# Designing an Antibody Fv Against a YcfA-like Protein

The surface that this antibody Fv covers on its target, a YcfA-like protein, consists of one face of a helix and the loops beside it. The helix mixes arginines with nonpolar side chains, while a neighbouring loop offers small, polar and acidic residues. All structures and binding effects described here are computed, not measured.

Target sequence: MLGLGNGLCSVRRHVGRIRRTWERVINGEADANLDFDDVITLLMALGFRQRVRGSHHALMRPKLDRPLTLQRAGNKAKPYQVRQVRAVILAYNLDLEV

Starting design: VH: EVQLQESGPSLVKPSQTLSLTCSVTGDSFSIDEWSWIRKFPGNKLEYMGYITYDGSTYYHPSLKSRISITRDTSKNQYYLQLNSVTTEDTATYYCASYPEDVWGAGTTVTVSS VL: DIVLTQSPATLSVTPGDSVSLSCRASQSVSAVLHWYQQKSHESPRLLIKYASIRDSGIPSRFSGSGSGTDFTLSINSVETEDFGMYFCQQLYDEAQTFGGGTKLEIK

Here is the predicted structure of the unmutated complex.
Amino acid sequence: MLGLGNGLCSVRRHVGRIRRTWERVINGEADANLDFDDVITLLMALGFRQRVRGSHHALMRPKLDRPLTLQRAGNKAKPYQVRQVRAVILAYNLDLEV
Amino acid sequence: EVQLQESGPSLVKPSQTLSLTCSVTGDSFSIDEWSWIRKFPGNKLEYMGYITYDGSTYYHPSLKSRISITRDTSKNQYYLQLNSVTTEDTATYYCASYPEDVWGAGTTVTVSS
Amino acid sequence: DIVLTQSPATLSVTPGDSVSLSCRASQSVSAVLHWYQQKSHESPRLLIKYASIRDSGIPSRFSGSGSGTDFTLSINSVETEDFGMYFCQQLYDEAQTFGGGTKLEIK
């Protein structure tokens, strides 16, 4: 360990959290218990870029004709937002790079 | 593996409050939200709203001033209140779970003088 | 609200026939559309979720297709137990909506 073990553990934990979020979205087992920020982080890791105005997050990606718009309302993503994200992931076979 | 059953009055007078209970049995650990849906005479379905396992609610805007969805997690029960009913609220009322998409058998409520 | 229009309203068939039921949305719902069967005096039964995924225990003669605004439920070789009402549901919006239904009845 090069004296950076805490930093390395934080990076592994962050990558694992994104992967876990992806799995929870795909499996559909916790749609009311996903943090909004984790959903945004997942989308950005899947190649989306965002524009934020107030509570509105517009998520855009090259092969999508329309942005995916998510409105923040507290700490949790709403279940309908998770369904929209799941549908996009499934329709475009989006997966995280190894 | 989850079962839902609606209960409450079958007859309510105009201007009163309709109160219904959804009782849940079986394994509900993975349920994210509980919905109320109603079916009018003529088979039109209307989504009324939901409550999540952590208590957050959504109400359809057409009902927003009249509807309340609450819960008692210790009893595993979910409640619908609809204020100031009219004959147009006569319907079969269902509760449903998500993501299982399991519905109760429904309870028919007639609003009549 | 997103309007779901189902056609035909009634479909009269003989057991063994293959049929297709249509659900059209007034605006895109992506693939966030479910199909239900409801027989008289029973709770609705989920058949297909996300336009094309059969729920557990649903016979393979049921299949769904479509995305965006046009969706189809297909029943290959209708059996006597299949008669009843079929309706679609969009869960794309927070304000969910349902189609008016198709009654599948014996000819």

The prefixes H: and L: mark the binder's heavy and light chains, and residues without a prefix belong to the target. Numbering runs sequentially along each chain and follows no antibody scheme.

In the starting model, H:Asp32, H:Thr52 and H:Tyr53 cover the target loop from Ala30 to Asn33, while H:Tyr98 spans the gap between loop and helix. H:Glu33 rests on Pro79 and forms a salt bridge with Arg83. The light chain lies along the helix, meeting Tyr80, Arg83, Gln84 and Arg86, and L:Glu94 pairs with Lys78. Each variant is compared with the parent sequence, meaning the best design so far, and only a substitution that ranks higher is carried forward.

1. H:Pro99, which grazes Gly28 from CDR-H3, is changed to Asp. The variant is a better predicted binder and becomes the parent sequence. The aspartate lightly touches Gly28, Ala30 and Asp31. Meanwhile, H:Asp32 loses its contact with Ala32 and its hydrogen bond to the Asp31 backbone, but also escapes the like charge of Asp31. Relief of that repulsion may help, as may a freer backbone or an acid near the target's arginines.

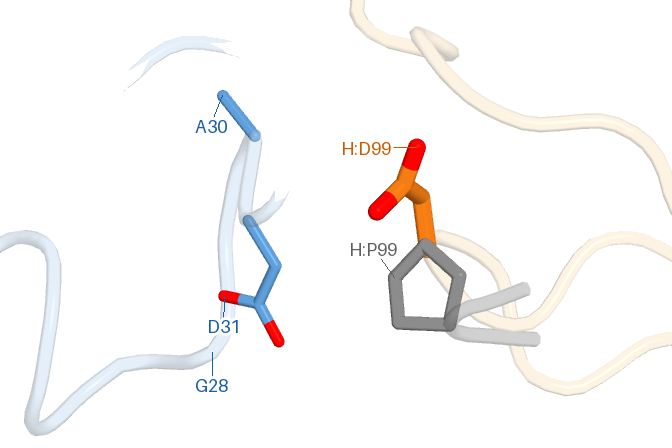
H:Pro99 to Asp beside Gly28, Ala30 and Asp31, with the old side chain gray, the new one orange and target residues blue. Here and below, any dashes link polar atoms that lie close in one sampled model; only those that persist from model to model count as bonds in the text.

2. L:Ser52 to Lys alters a CDR-L2 position with no consistent target contact. Predicted binding is improved, and the lysine is kept. It makes no lasting contact either, so the interface does not explain the gain.

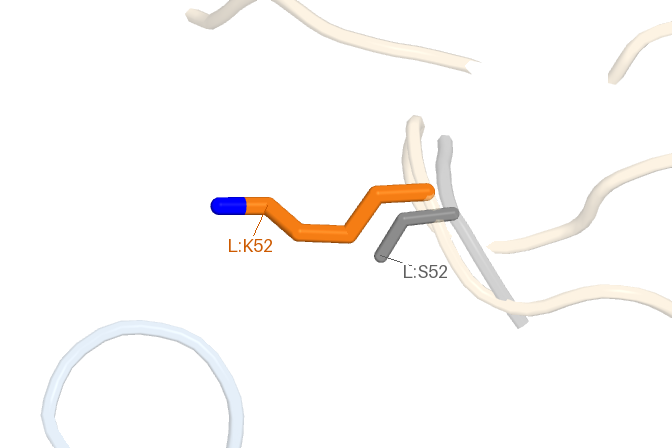
L:Ser52 to Lys, with no target residue near enough to be drawn.

3. In CDR-L3, L:Tyr92 lies against Gln84 and hydrogen-bonds to it through the backbone. With Trp in its place, the variant ranks lower. Both interactions survive, leaving the cause unclear, although the larger ring may fit less comfortably while gaining no new partner.

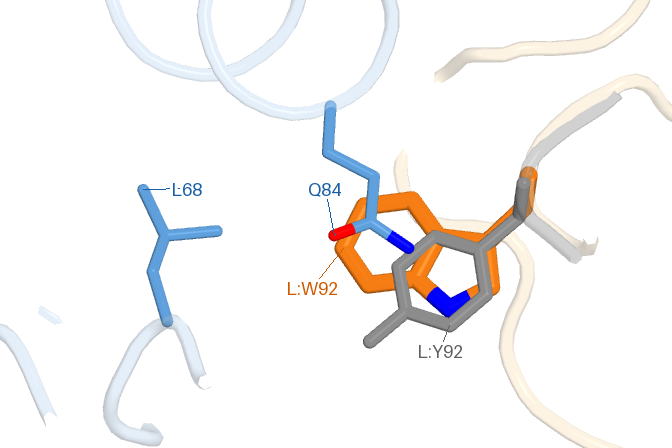
L:Tyr92 to Trp, shown with Leu68 and Gln84.

4. L:Glu94 to Met replaces a CDR-L3 acid that sits against Tyr80. Predicted binding is greatly reduced, and the Fv can no longer be placed reliably on the target. Methionine has a similar reach but no charge, which suggests that the carboxylate matters, perhaps through the attraction to Lys78 seen in the starting model.

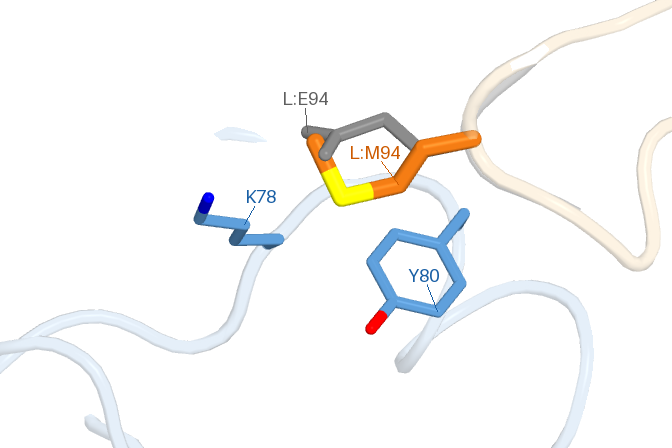
L:Glu94 to Met, laid onto the parent's pose near Lys78 and Tyr80.

5. L:Val32 of CDR-L1, which presses against Arg83, is shortened to Ala. The result is a poorer predicted binder. Alanine loses Arg83 and only brushes Ala87. Elsewhere, H:Glu33 regains a salt bridge to Arg83 and H:Tyr53 a contact with Ala32, both absent from the current parent's model, and L:Ser30 hydrogen-bonds to the Ala87 backbone. These additions apparently cannot replace the support that valine gives the arginine.

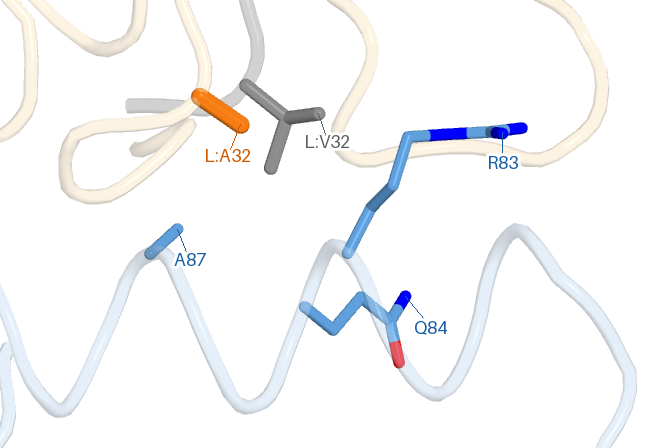
L:Val32 to Ala, shown with Arg83, Gln84 and Ala87.

6. H:Glu33 to Thr changes a CDR-H1 residue whose steady partner in the parent sequence is Pro79. This variant ranks lower. Threonine makes only a glancing contact with Ala32, and H:Tyr50 also comes away from Pro79. The short, branched side chain probably leaves the proline ring poorly covered.

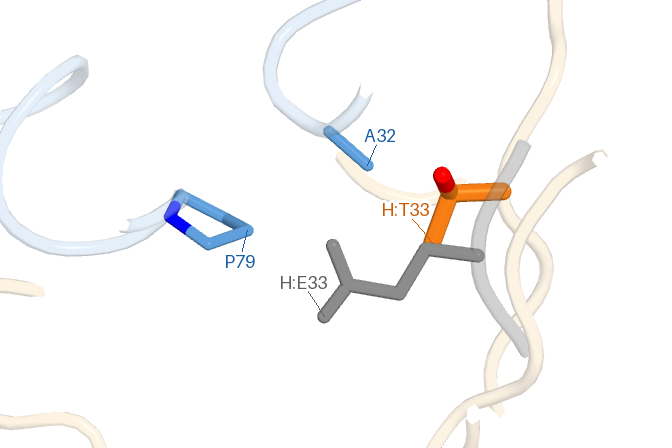
H:Glu33 to Thr beside Ala32 and Pro79.

7. L:Tyr50 of CDR-L2 lies across Arg83, Arg86, Ala87 and Leu90 and hydrogen-bonds to Arg86. Changing it to Lys gives a far poorer predicted binder, with no dependable model of the complex. A likely reason is that lysine lacks the broad aromatic face that covers this stretch of helix and brings positive charge close to the arginines.

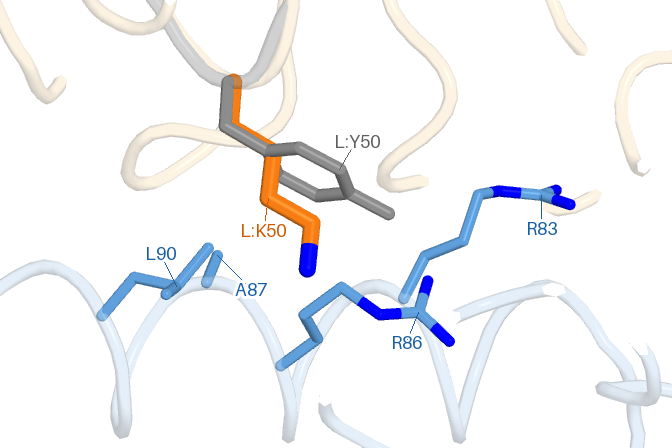
L:Tyr50 to Lys, laid onto the parent's pose with Arg83, Arg86, Ala87 and Leu90.

8. H:Tyr50 to Arg replaces the CDR-H2 ring that rests on Pro79. Predicted binding is sharply reduced, and the bound arrangement becomes uncertain. Aromatic rings generally pair well with proline, and a flexible, charged side chain is probably a poor substitute on an already basic surface.

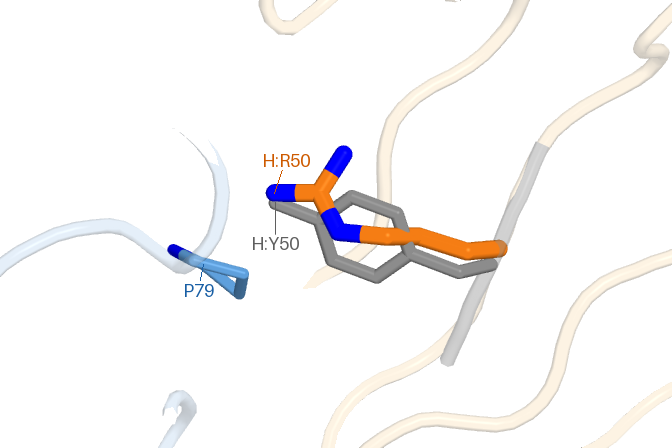
H:Tyr50 to Arg, superimposed on the parent's pose next to Pro79.

9. H:Asp99, which in the parent's model lies near the like charge of Asp31, is changed to Tyr. The variant ranks far lower. Tyrosine removes the apparent repulsion and settles against Gly28, so the contacts alone do not account for the loss. This position may favor a small acid, with Arg83 and Arg86 in the vicinity, over a bulky neutral ring.

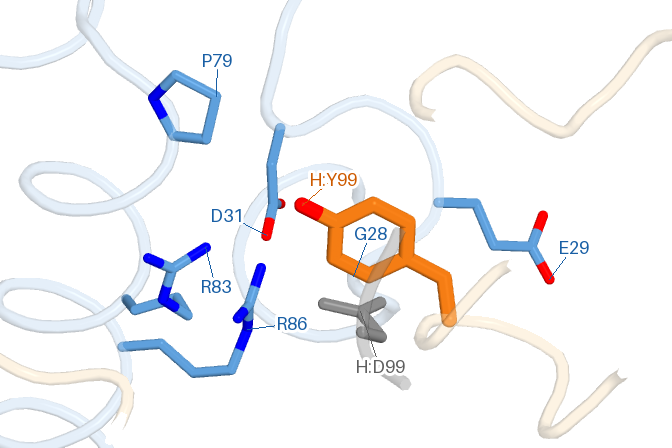
H:Asp99 to Tyr among Gly28, Glu29, Asp31, Pro79, Arg83 and Arg86.

10. H:Glu33 to Leu exchanges the acid lying on Pro79 for a nonpolar side chain of similar size. The variant ranks higher and becomes the parent sequence. Leucine keeps the Pro79 contact that threonine lost. This suggests that covering the proline with hydrocarbon is worth more here than the possibility of a salt bridge to Arg83.

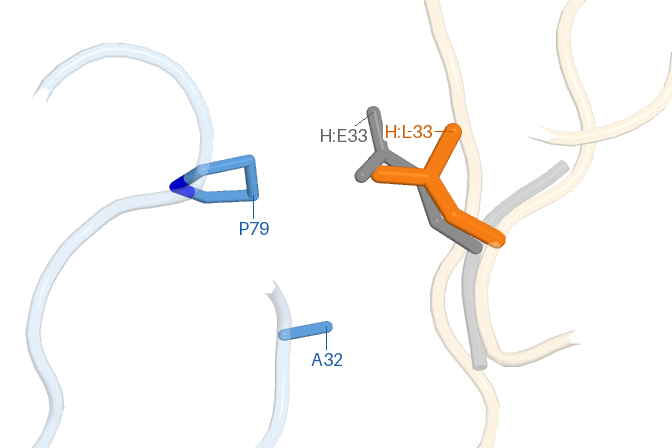
H:Glu33 to Leu beside Ala32 and Pro79.

11. H:Leu33, now in contact with Pro79, is changed to Tyr. Predicted binding is greatly reduced. Tyrosine retains Pro79, reaches Ala32 and hydrogen-bonds to Arg83, while H:Asp99 again sits close to the negative charge of Asp31. The ring may be too large to fit without disturbing its neighbours, a reminder that added contacts need not improve a design.

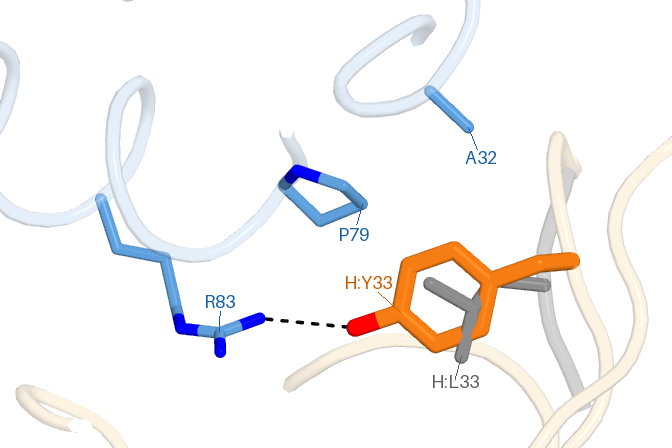
H:Leu33 to Tyr, shown with Ala32, Pro79 and Arg83.

12. H:Asp99 to Pro restores the starting residue at a position that now just skims Arg83. This variant is a much poorer predicted binder and has no reliable placement on the target. The result agrees with variant 1. Since aspartate touches so little, its value plausibly lies in longer-range electrostatics or in the shape it allows CDR-H3 to take.

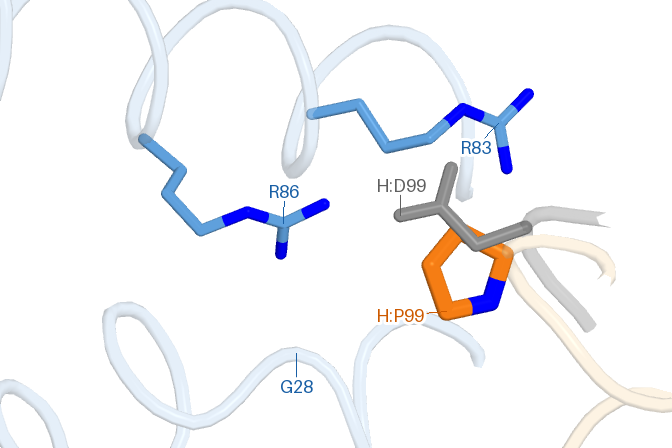
H:Asp99 to Pro, laid onto the parent's pose with Gly28, Arg83 and Arg86.

13. In CDR-L1, L:Ser30 makes light contact with Ala87. When it is changed to Val, predicted binding is reduced. Valine touches Ala87 just as lightly, so the contacts offer no clear cause. A small polar residue may simply suit this edge of the interface better than a nonpolar one.

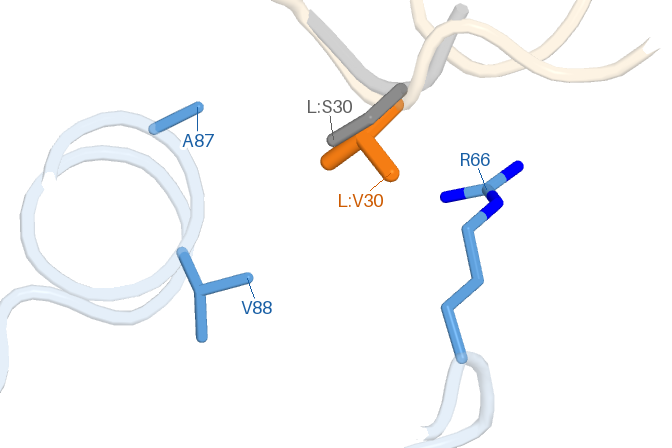
L:Ser30 to Val near Arg66, Ala87 and Val88.

14. L:Leu91 to Val shortens a CDR-L3 residue that leans on Arg83 and hydrogen-bonds to it through the backbone. The variant ranks lower. Both interactions persist, so any explanation is tentative: valine branches closer to the backbone and may fit less snugly around the arginine.

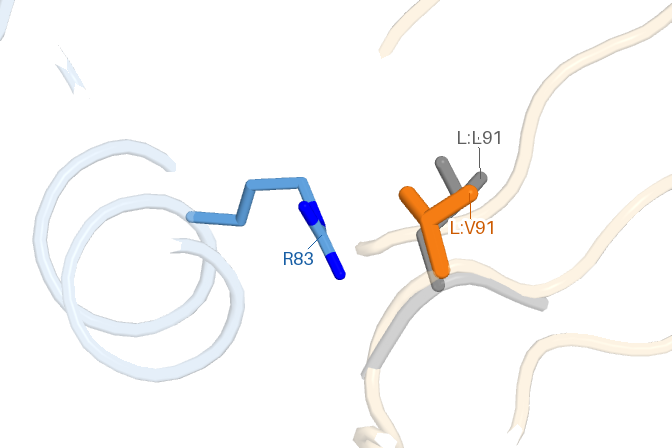
L:Leu91 to Val beside Arg83.

15. L:Val32, still lying against Arg83, is again changed to Ala, this time in a parent sequence carrying H:Leu33. Once more the variant is a poorer predicted binder. Alanine only grazes Ala87, and L:Tyr50 also loses Arg83. L:Ser30 and L:Ala31 gain contact with Ala87, the serine hydrogen-bonding to its backbone. In both backgrounds, packing around Arg83 appears to matter more than new contacts at Ala87.

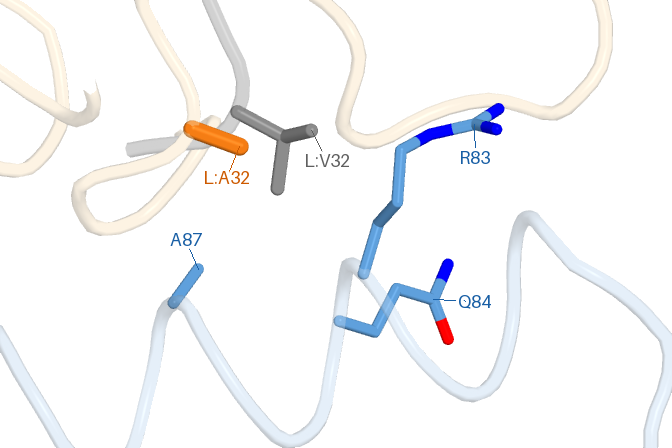
L:Val32 to Ala, drawn with Arg83, Gln84 and Ala87.

The best design overall is variant 10, which combines H:Pro99 to Asp, L:Ser52 to Lys and H:Glu33 to Leu. It is a far better predicted binder than the starting design, and its interface is modelled with confidence.

Final design: VH: EVQLQESGPSLVKPSQTLSLTCSVTGDSFSIDLWSWIRKFPGNKLEYMGYITYDGSTYYHPSLKSRISITRDTSKNQYYLQLNSVTTEDTATYYCASYDEDVWGAGTTVTVSS VL: DIVLTQSPATLSVTPGDSVSLSCRASQSVSAVLHWYQQKSHESPRLLIKYAKIRDSGIPSRFSGSGSGTDFTLSINSVETEDFGMYFCQQLYDEAQTFGGGTKLEIK

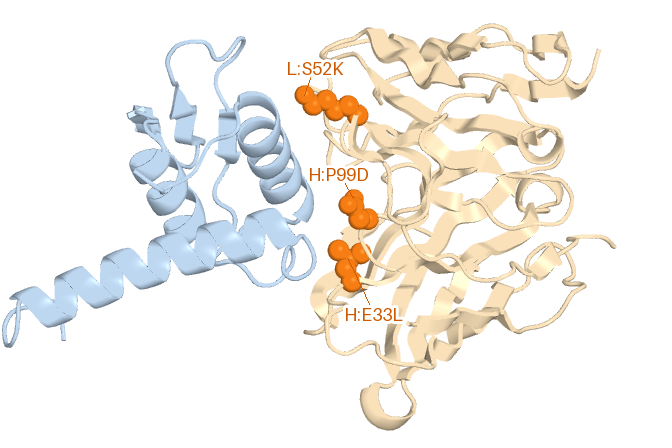
The final complex, with the target pale blue, the binder pale orange and the side chains that differ from the start as orange spheres.

Against this target, the predictions favor a binder that closely surrounds Arg83 and Pro79. Arg83 is held by L:Val32, L:Leu91 and L:Tyr50, whose aromatic ring extends over Arg86, Ala87 and Leu90. Pro79 is best covered by the ring of H:Tyr50 together with a medium-sized nonpolar side chain, H:Leu33. H:Tyr98 links Asp31 to Pro79 and Arg83, H:Thr52 and H:Tyr53 meet the loop around Ala32, and L:Ser28 hydrogen-bonds to Arg66, although no variant tests these binder positions.

Charge preferences appear to be local. The predictions favor the acids H:Asp99 and L:Glu94, yet also L:Lys52, which has no steady target contact. They disfavor exchanging L:Tyr50 or H:Tyr50 for a basic residue, shortening the side chains around Arg83 and Pro79, replacing the polar L:Ser30 with valine, and putting bulkier aromatic residues in place of H:Leu33, H:Asp99 or L:Tyr92.